Substitutions in a minibinder against endoribonuclease YbeY

A tyrosine on a beta strand, with a phenylalanine beside it, marked out this site on endoribonuclease YbeY from the Parcubacteria group. Next to the pair ran a helix bearing both aliphatic and charged side chains. All structures and outcomes described here were predicted by computation, and none was measured.

Target sequence: MLLSIKHIVKKFPQAVRKKLPGEIAVVAVSEKESQALNRVYRKKNKAANVLSFWYSKEYGEIIVCPSLIRLHARAEGHTYQYQMTWMILHGTIHLSGLHHETSAGIARRIETLEQKILDSIFPHVPKDHYRP

Starting binder, 67 residues: MRRVTMVDLVRWWEKGGADEEFEELIERIWEDPRKQREAFERLRRILREQGEVTPEEAKRVLEEVLA

Co-folded model of the target and the binder:
């Protein structure tokens, strides 16, 4: 069962939550729409699992591509529920602007935060697996 | 007031709202995140208020943001 975006946000430290829009929508799009968004916004001609758009301090969106996420969940040996939750977590961090801090360690810190939150939501998924 | 999102803007773009001159201007916008945000916000505003964006309006927005 997927947690709502409000429940997912509550799993984050206050330092991240204070940077998020007051309302966040999770919106599903097709692979074709994801590719078009990714091309227009990031100059990349391929679909993305997740994209985030900050519109104002009151509203932001996390755009997910369920078909691509399902494909990658299968490739990673994850359930769809696990993979989708991970992508929403990732999108939430992007909405907070944390990914714009380009220190050498920031990517590692983001992965650690995502994994800690994933572990709290899915405590029965083995941490020590060759691919999550 | 109804929100116009990046999905709405991309749908306009894919319907042939962009031409070669627009594509040249947008590439310069991509190098500056502040200009990118401003340009897309203005285009979305026009789309919300008028229901469409003409190629001429789109290029004018980009030129003004780049100025």
């Amino acid at each position: 069962m997927l947690l709502s975006i409000k429940h997912i946000v509550k799993k984050f430290p206050q330092a991240v939550r204070k940077k998020l829009p007051g309302e966040i929508a999770v919106v599903a799009v097709s692979e074709k729409e994801s590719q078009a968004l990714n091309r227009v916004y990031r100059k990349k001609n391929k679909a993305a699992n997740v994209l985030s758009f900050w519109y104002s301090k009151e509203y932001g969106e996390i755009i997910v591509c369920p078909s691509l996420i399902r494909l990658h969940a299968r490739a990673e040996g994850h359930t769809y529920q696990y993979q989708m939750t991970w992508m929403i977590l990732h999108g939430t961090i992007h909405l907070s602007g944390l990914h714009h801090e380009t220190s050498a360690g920031i990517a590692r810190r983001i992965e650690t935060l995502e994994q800690k939150i994933l572990d709290s939501i899915f405590p029965h998924v083995p941490k020590d697996h060759y691919r999550p | 007031m109804r929100r116009v999102t990046m999905v709405d803007l991309v749908r306009w773009w894919e319907k042939g709202g962009a031409d070669e001159e627009f594509e040249e201007l947008i590439e310069r916008i991509w190098e500056d995140p502040r200009k990118q945000r401003e340009a897309f916000e203005r285009l979305r505003r026009i789309l919300r208020e008028q229901g469409e964006v003409t190629p001429e309006e789109a290029k004018r927005v980009l030129e003004e943001v780049l100025a």

At the start, the binder's opening loop lay against target E23, Y55, Y59 and E61. Its first helix ran from target F53 and Y55 across to the target helix, while its second and third helices reached target V40, Y41, K43 and Y55. Each candidate was built on the working design, meaning the best so far, and compared with it.

T5L/R44I ranked worse and was dropped. Binder T5, in the opening loop, had rested against target Y55 and E61, and binder R44, in helix 3, against the same tyrosine. The candidate could not be placed reliably on the target, and neither substitution could be blamed alone.

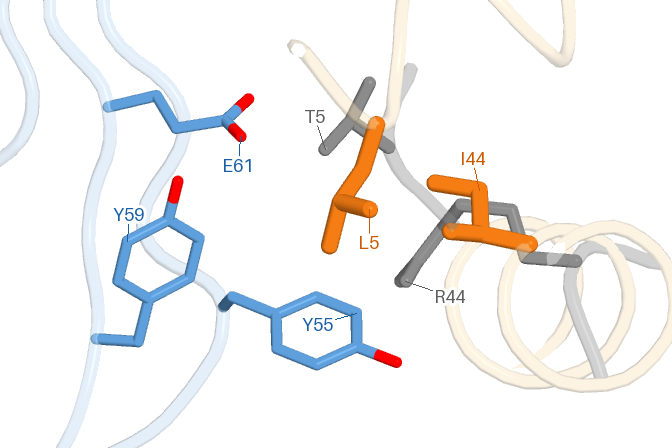
T5L/R44I beside target Y55, Y59 and E61, with old side chains in gray, new ones in orange and target residues in blue. Throughout, dashed lines are the polar contacts of just the one model drawn; the text follows the consensus of the predictions, so the two can differ.

W13Y ranked far better and became the working design. The tryptophan in helix 1 had leaned on target V40, whereas the tyrosine only grazed target A36 and R39. Elsewhere, binder R11 gained a hydrogen bond to the target A28 backbone and binder I26 met target V40, while binder W30 and F40 gave up some contacts. The smaller ring may have helped mainly by letting the binder settle differently.

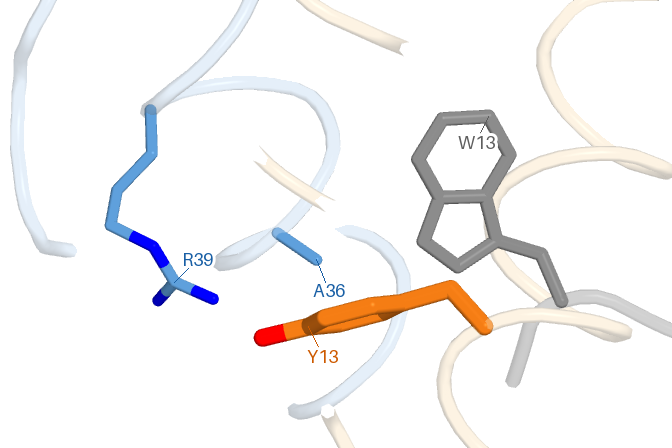
W13Y near target A36 and R39, with the old binder laid onto the new pose.

R44E/V53P was computed to be favorable, and both substitutions were carried forward. Neither binder position, one in helix 3 and one in a loop, held a lasting target contact in the working design or the candidate. Binder V7 gained packing against target V27, but the contacts did not clearly explain the improvement.

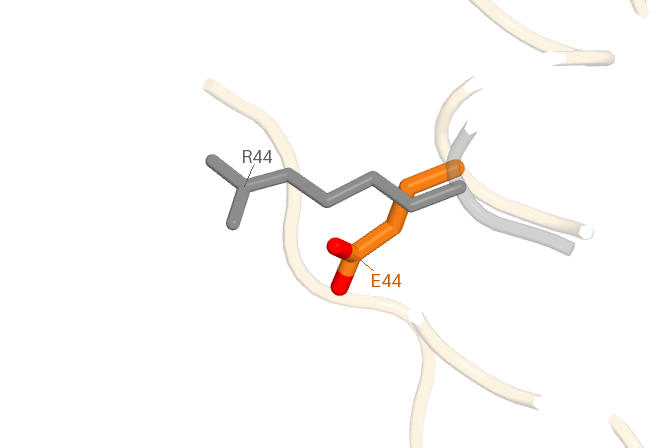
R44E, with no target residue close enough to be drawn.

With V7S/Q36L, the modelled interaction got much weaker, and no dependable pose emerged. Binder V7, in helix 1, had sat among target V27, V29 and I63, and binder Q36, in helix 3, against target Y55. A small polar serine plausibly suited that hydrophobic patch poorly, although the leucine could also have contributed.

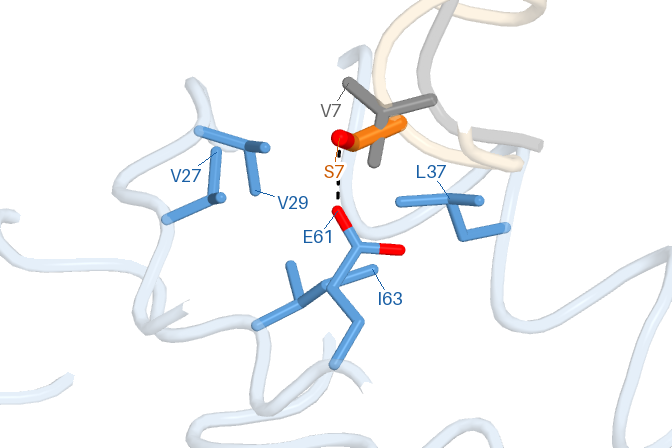
V7S among target V27, V29, L37, E61 and I63.

W30R/F40W was predicted to be severely damaging. Binder W30, in helix 2, had covered target V40, Y41 and F53, and binder F40, in helix 3, had touched target Y55. The candidate's placement was uncertain. A charge on that largely nonpolar surface, a bulkier ring beside it, or both could have been responsible.

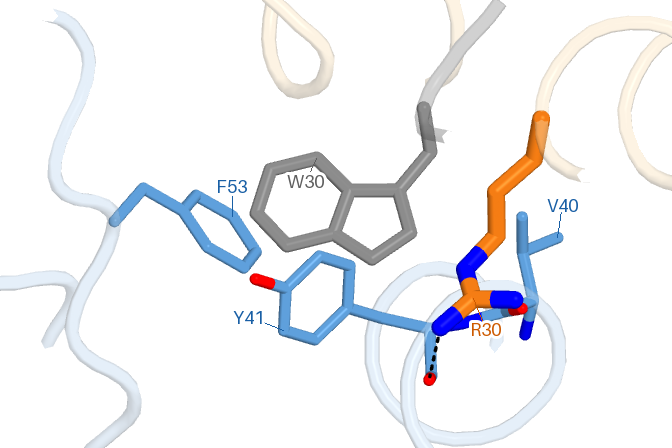
W30R beside target V40, Y41 and F53.

F40P ranked far worse, again without a trustworthy pose. It removed the binder ring that had met target Y55. Proline also lacks the amide hydrogen needed for helical hydrogen bonding, so distortion of helix 3 may have mattered as much as the lost contact.

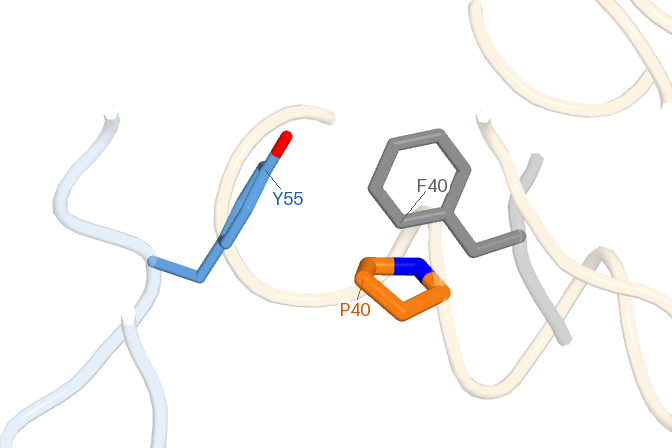
F40P near target Y55, with the variant laid onto the earlier design's pose.

R3N/M6F was computed to be strongly unfavorable. In the binder's opening loop, asparagine stayed against target Y59 but lost the arginine's salt bridge to target E23. In helix 1, phenylalanine kept the methionine's packing on target F53 and Y55 and its backbone hydrogen bond to Y55. The salt bridge was the visible loss, though a poorly fitting ring could not be excluded.

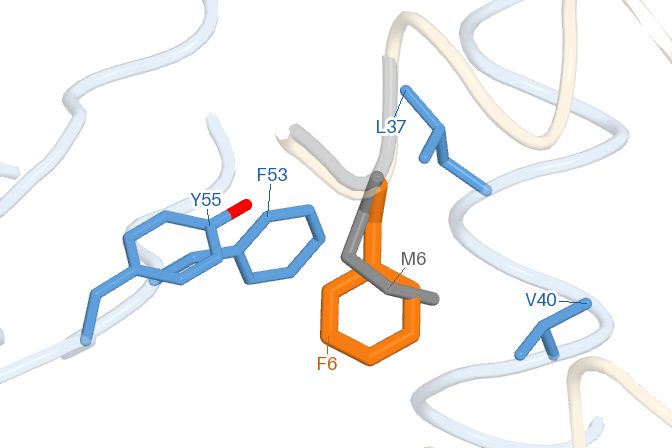
M6F among target L37, V40, F53 and Y55.

W30I made the modelled interaction much weaker. Isoleucine still touched target V40 and Y41 but fell short of target F53, and a new contact between binder E23 and target V40 did not compensate. A short branched side chain apparently could not span the surface that the broad ring had covered.

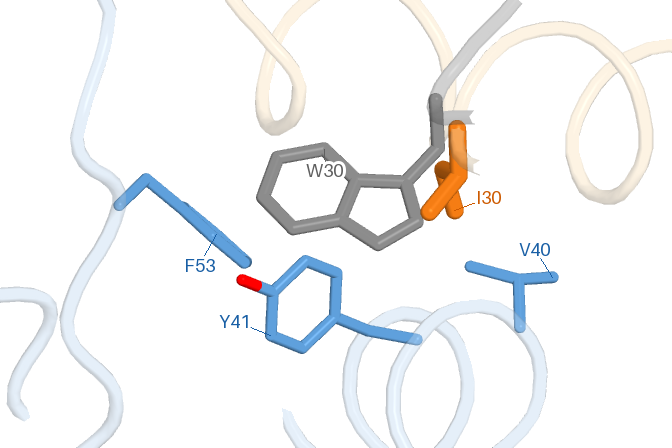
W30I beside target V40, Y41 and F53.

E14L/E27K ranked better, and the pair joined the working design. In helix 1, leucine kept the packing on target K32 and E33 while removing a negative charge close to that target glutamate. In helix 2, lysine stayed on target V40 but gave up a salt bridge to target K43. Relief of charge repulsion was a likely reason for the gain, but neither substitution was tested alone.

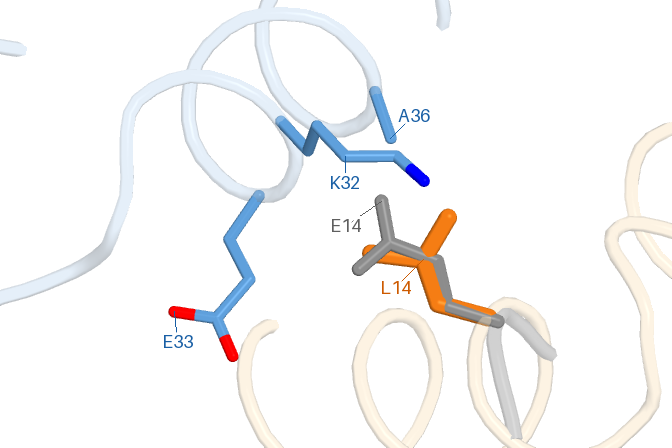
E14L next to target K32, E33 and A36.

M1R/R11F was predicted to be damaging. The binder's first residue made no stable target contact in either form. Binder R11, in helix 1, had hydrogen bonded to the target A28 backbone and formed a salt bridge with target E33, which phenylalanine merely brushed. The loss probably arose there, since a phenyl ring can supply neither interaction.

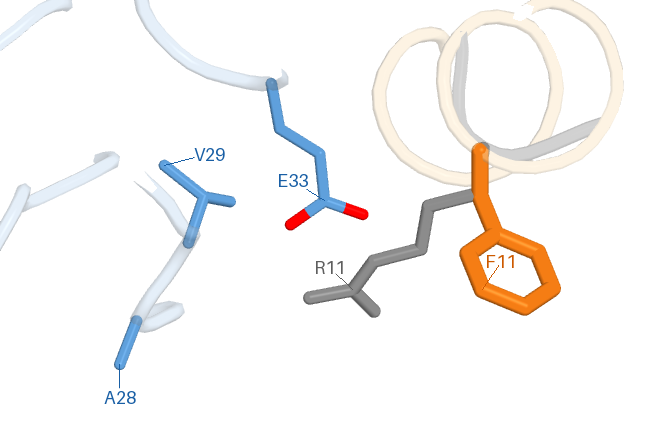
R11F near target A28, V29 and E33.

E31T left the ranking about the same and was not adopted. The glutamate in binder helix 2 had formed a salt bridge with target K43, whereas threonine had no steady partner. That ion pair seemed to contribute little, as is common when water competes for both charges.

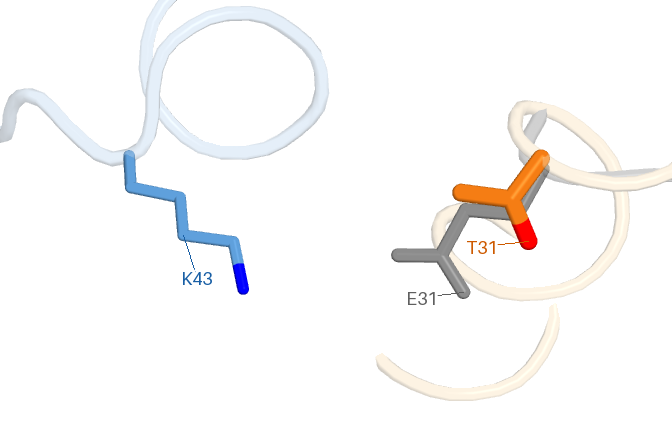
E31T beside target K43.

V7F ranked far worse. The ring still met target V27 and V29, but it lost target I63 and reached target E33 instead. Binder R11 meanwhile lost its hold on target A28 and E33. The patch appeared too tight for phenylalanine, whose bulk may have displaced the neighboring arginine.

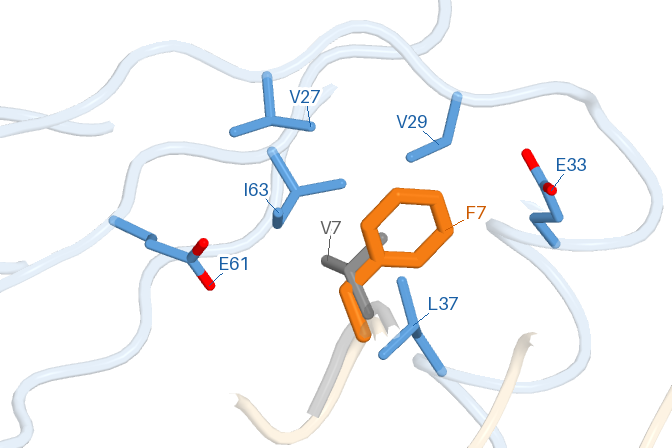
V7F among target V27, V29, E33 and I63.

For R3E/I26Q, the computed effect was strongly unfavorable. Glutamate at binder position 3 lost the salt bridge to target E23 and scarcely reached target Y59, and binder T5 lost its hydrogen bond to target E61. Glutamine in helix 2 still lay on target V40, as isoleucine had. Charge reversal near an acidic partner was a plausible cause, though added polarity against the valine may have shared the cost.

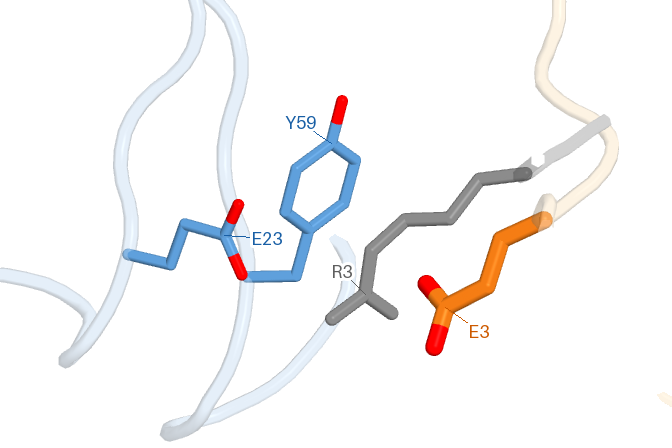
R3E near target E23 and Y59.

R3L/M6Y weakened the modelled interaction. Leucine retained target Y59 but could not pair with target E23. Tyrosine kept target F53 and the backbone hydrogen bond, but its other packing moved from target Y55 to Y41. Binder T5, W30 and F40 each lost a contact, while binder L14 and E23 gained some. This suggested a shifted fit, with each substitution's share unresolved.

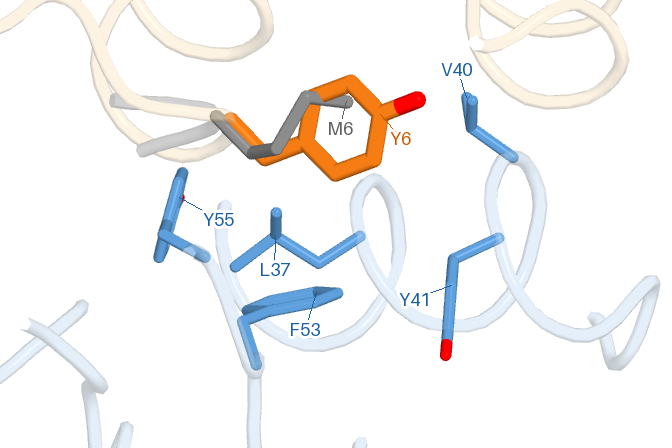
M6Y among target L37, V40, Y41, F53 and Y55.

W30Y was predicted to be tolerated, ranking about level, so the working design kept tryptophan. Tyrosine reached the same target residues, V40, Y41 and F53. Set beside the isoleucine result, this suggested that the position needed an aromatic ring long enough to reach target F53.

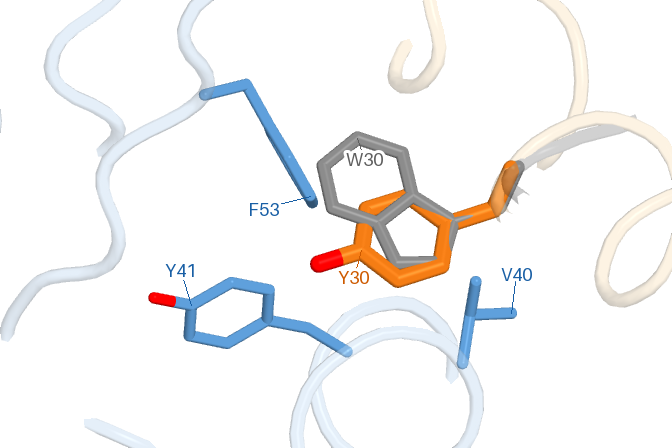
W30Y beside target V40, Y41 and F53.

T5R ranked worse. Threonine had packed against target Y55 and E61 and hydrogen bonded to the latter. Arginine formed a salt bridge with that glutamate but traded target Y55 for Y59, and binder W30 lost target V40. The compact threonine's fit seemed to be worth more than a new charge pair.

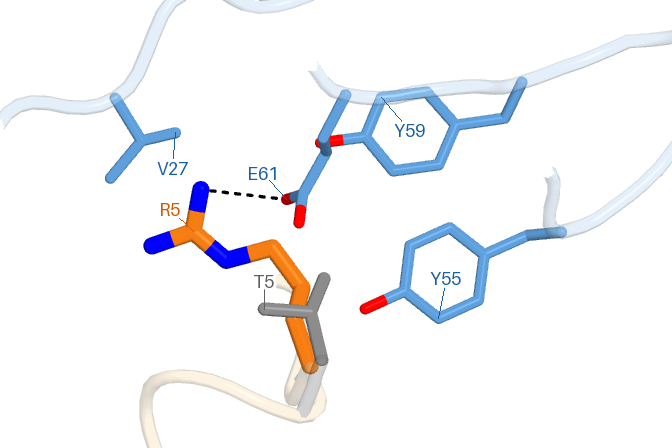
T5R near target V27, Y55, Y59 and E61.

A18G made no appreciable difference to the ranking and was not kept. This binder loop position had no persistent target contact as either alanine or glycine, which was consistent with the neutral result.

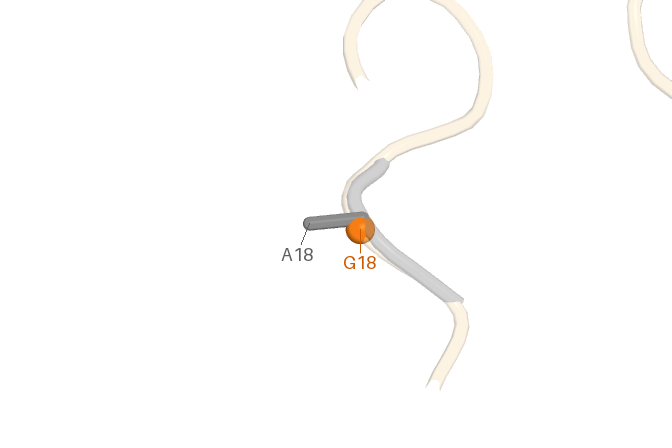
A18G, with no target residue near enough to be drawn.

E23Y was computed to be roughly neutral and was left out. The glutamate in binder helix 2 had formed a salt bridge with target R39. Tyrosine instead hydrogen bonded to that residue's backbone and lay against target R39 and V40. Binder E20 picked up a salt bridge to the arginine, while binder Y13 lost its hydrogen bond to it and binder K27 left target V40. The gains and losses apparently cancelled.

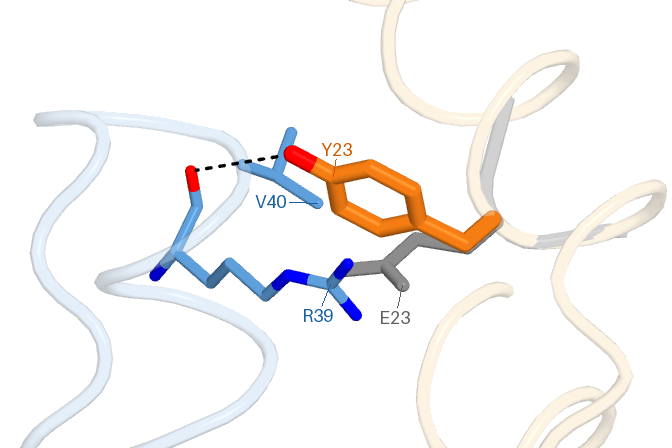
E23Y next to target R39 and V40.

The best design overall carried W13Y/E14L/E27K/R44E/V53P. It ranked far better than the start, and its interface was predicted with confidence.

Final sequence: MRRVTMVDLVRWYLKGGADEEFEELIKRIWEDPRKQREAFERLERILREQGEPTPEEAKRVLEEVLA

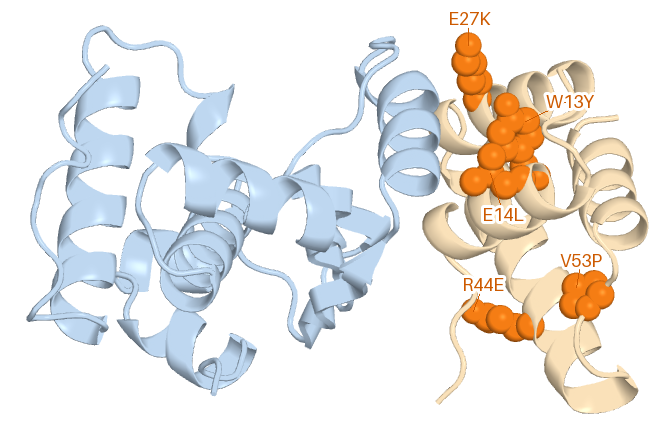
The whole final complex, with the target in pale blue, the binder in pale orange and side chains that differ from the start as orange spheres.

Against this target, the predictions favored a small hydrophobic side chain at binder position 7, facing target V27, V29 and I63, and tryptophan or tyrosine at binder position 30, spanning target V40, Y41 and F53. Around target Y55, they favored keeping binder T5, M6, Q36 and F40, although M6 and Q36 were only changed in pairs. Tyrosine was much preferred to tryptophan at binder position 13.

On the evidence of paired substitutions, the predictions also favored arginines at binder positions 3 and 11, opposite target E23 and E33, and an uncharged leucine at binder position 14 beside target E33. Salt bridges to target K43 looked dispensable. The changes they disfavored most clearly were a bulky ring at binder position 7, a short aliphatic side chain at 30, proline at 40 within helix 3 and, less severely, a long arginine at 5.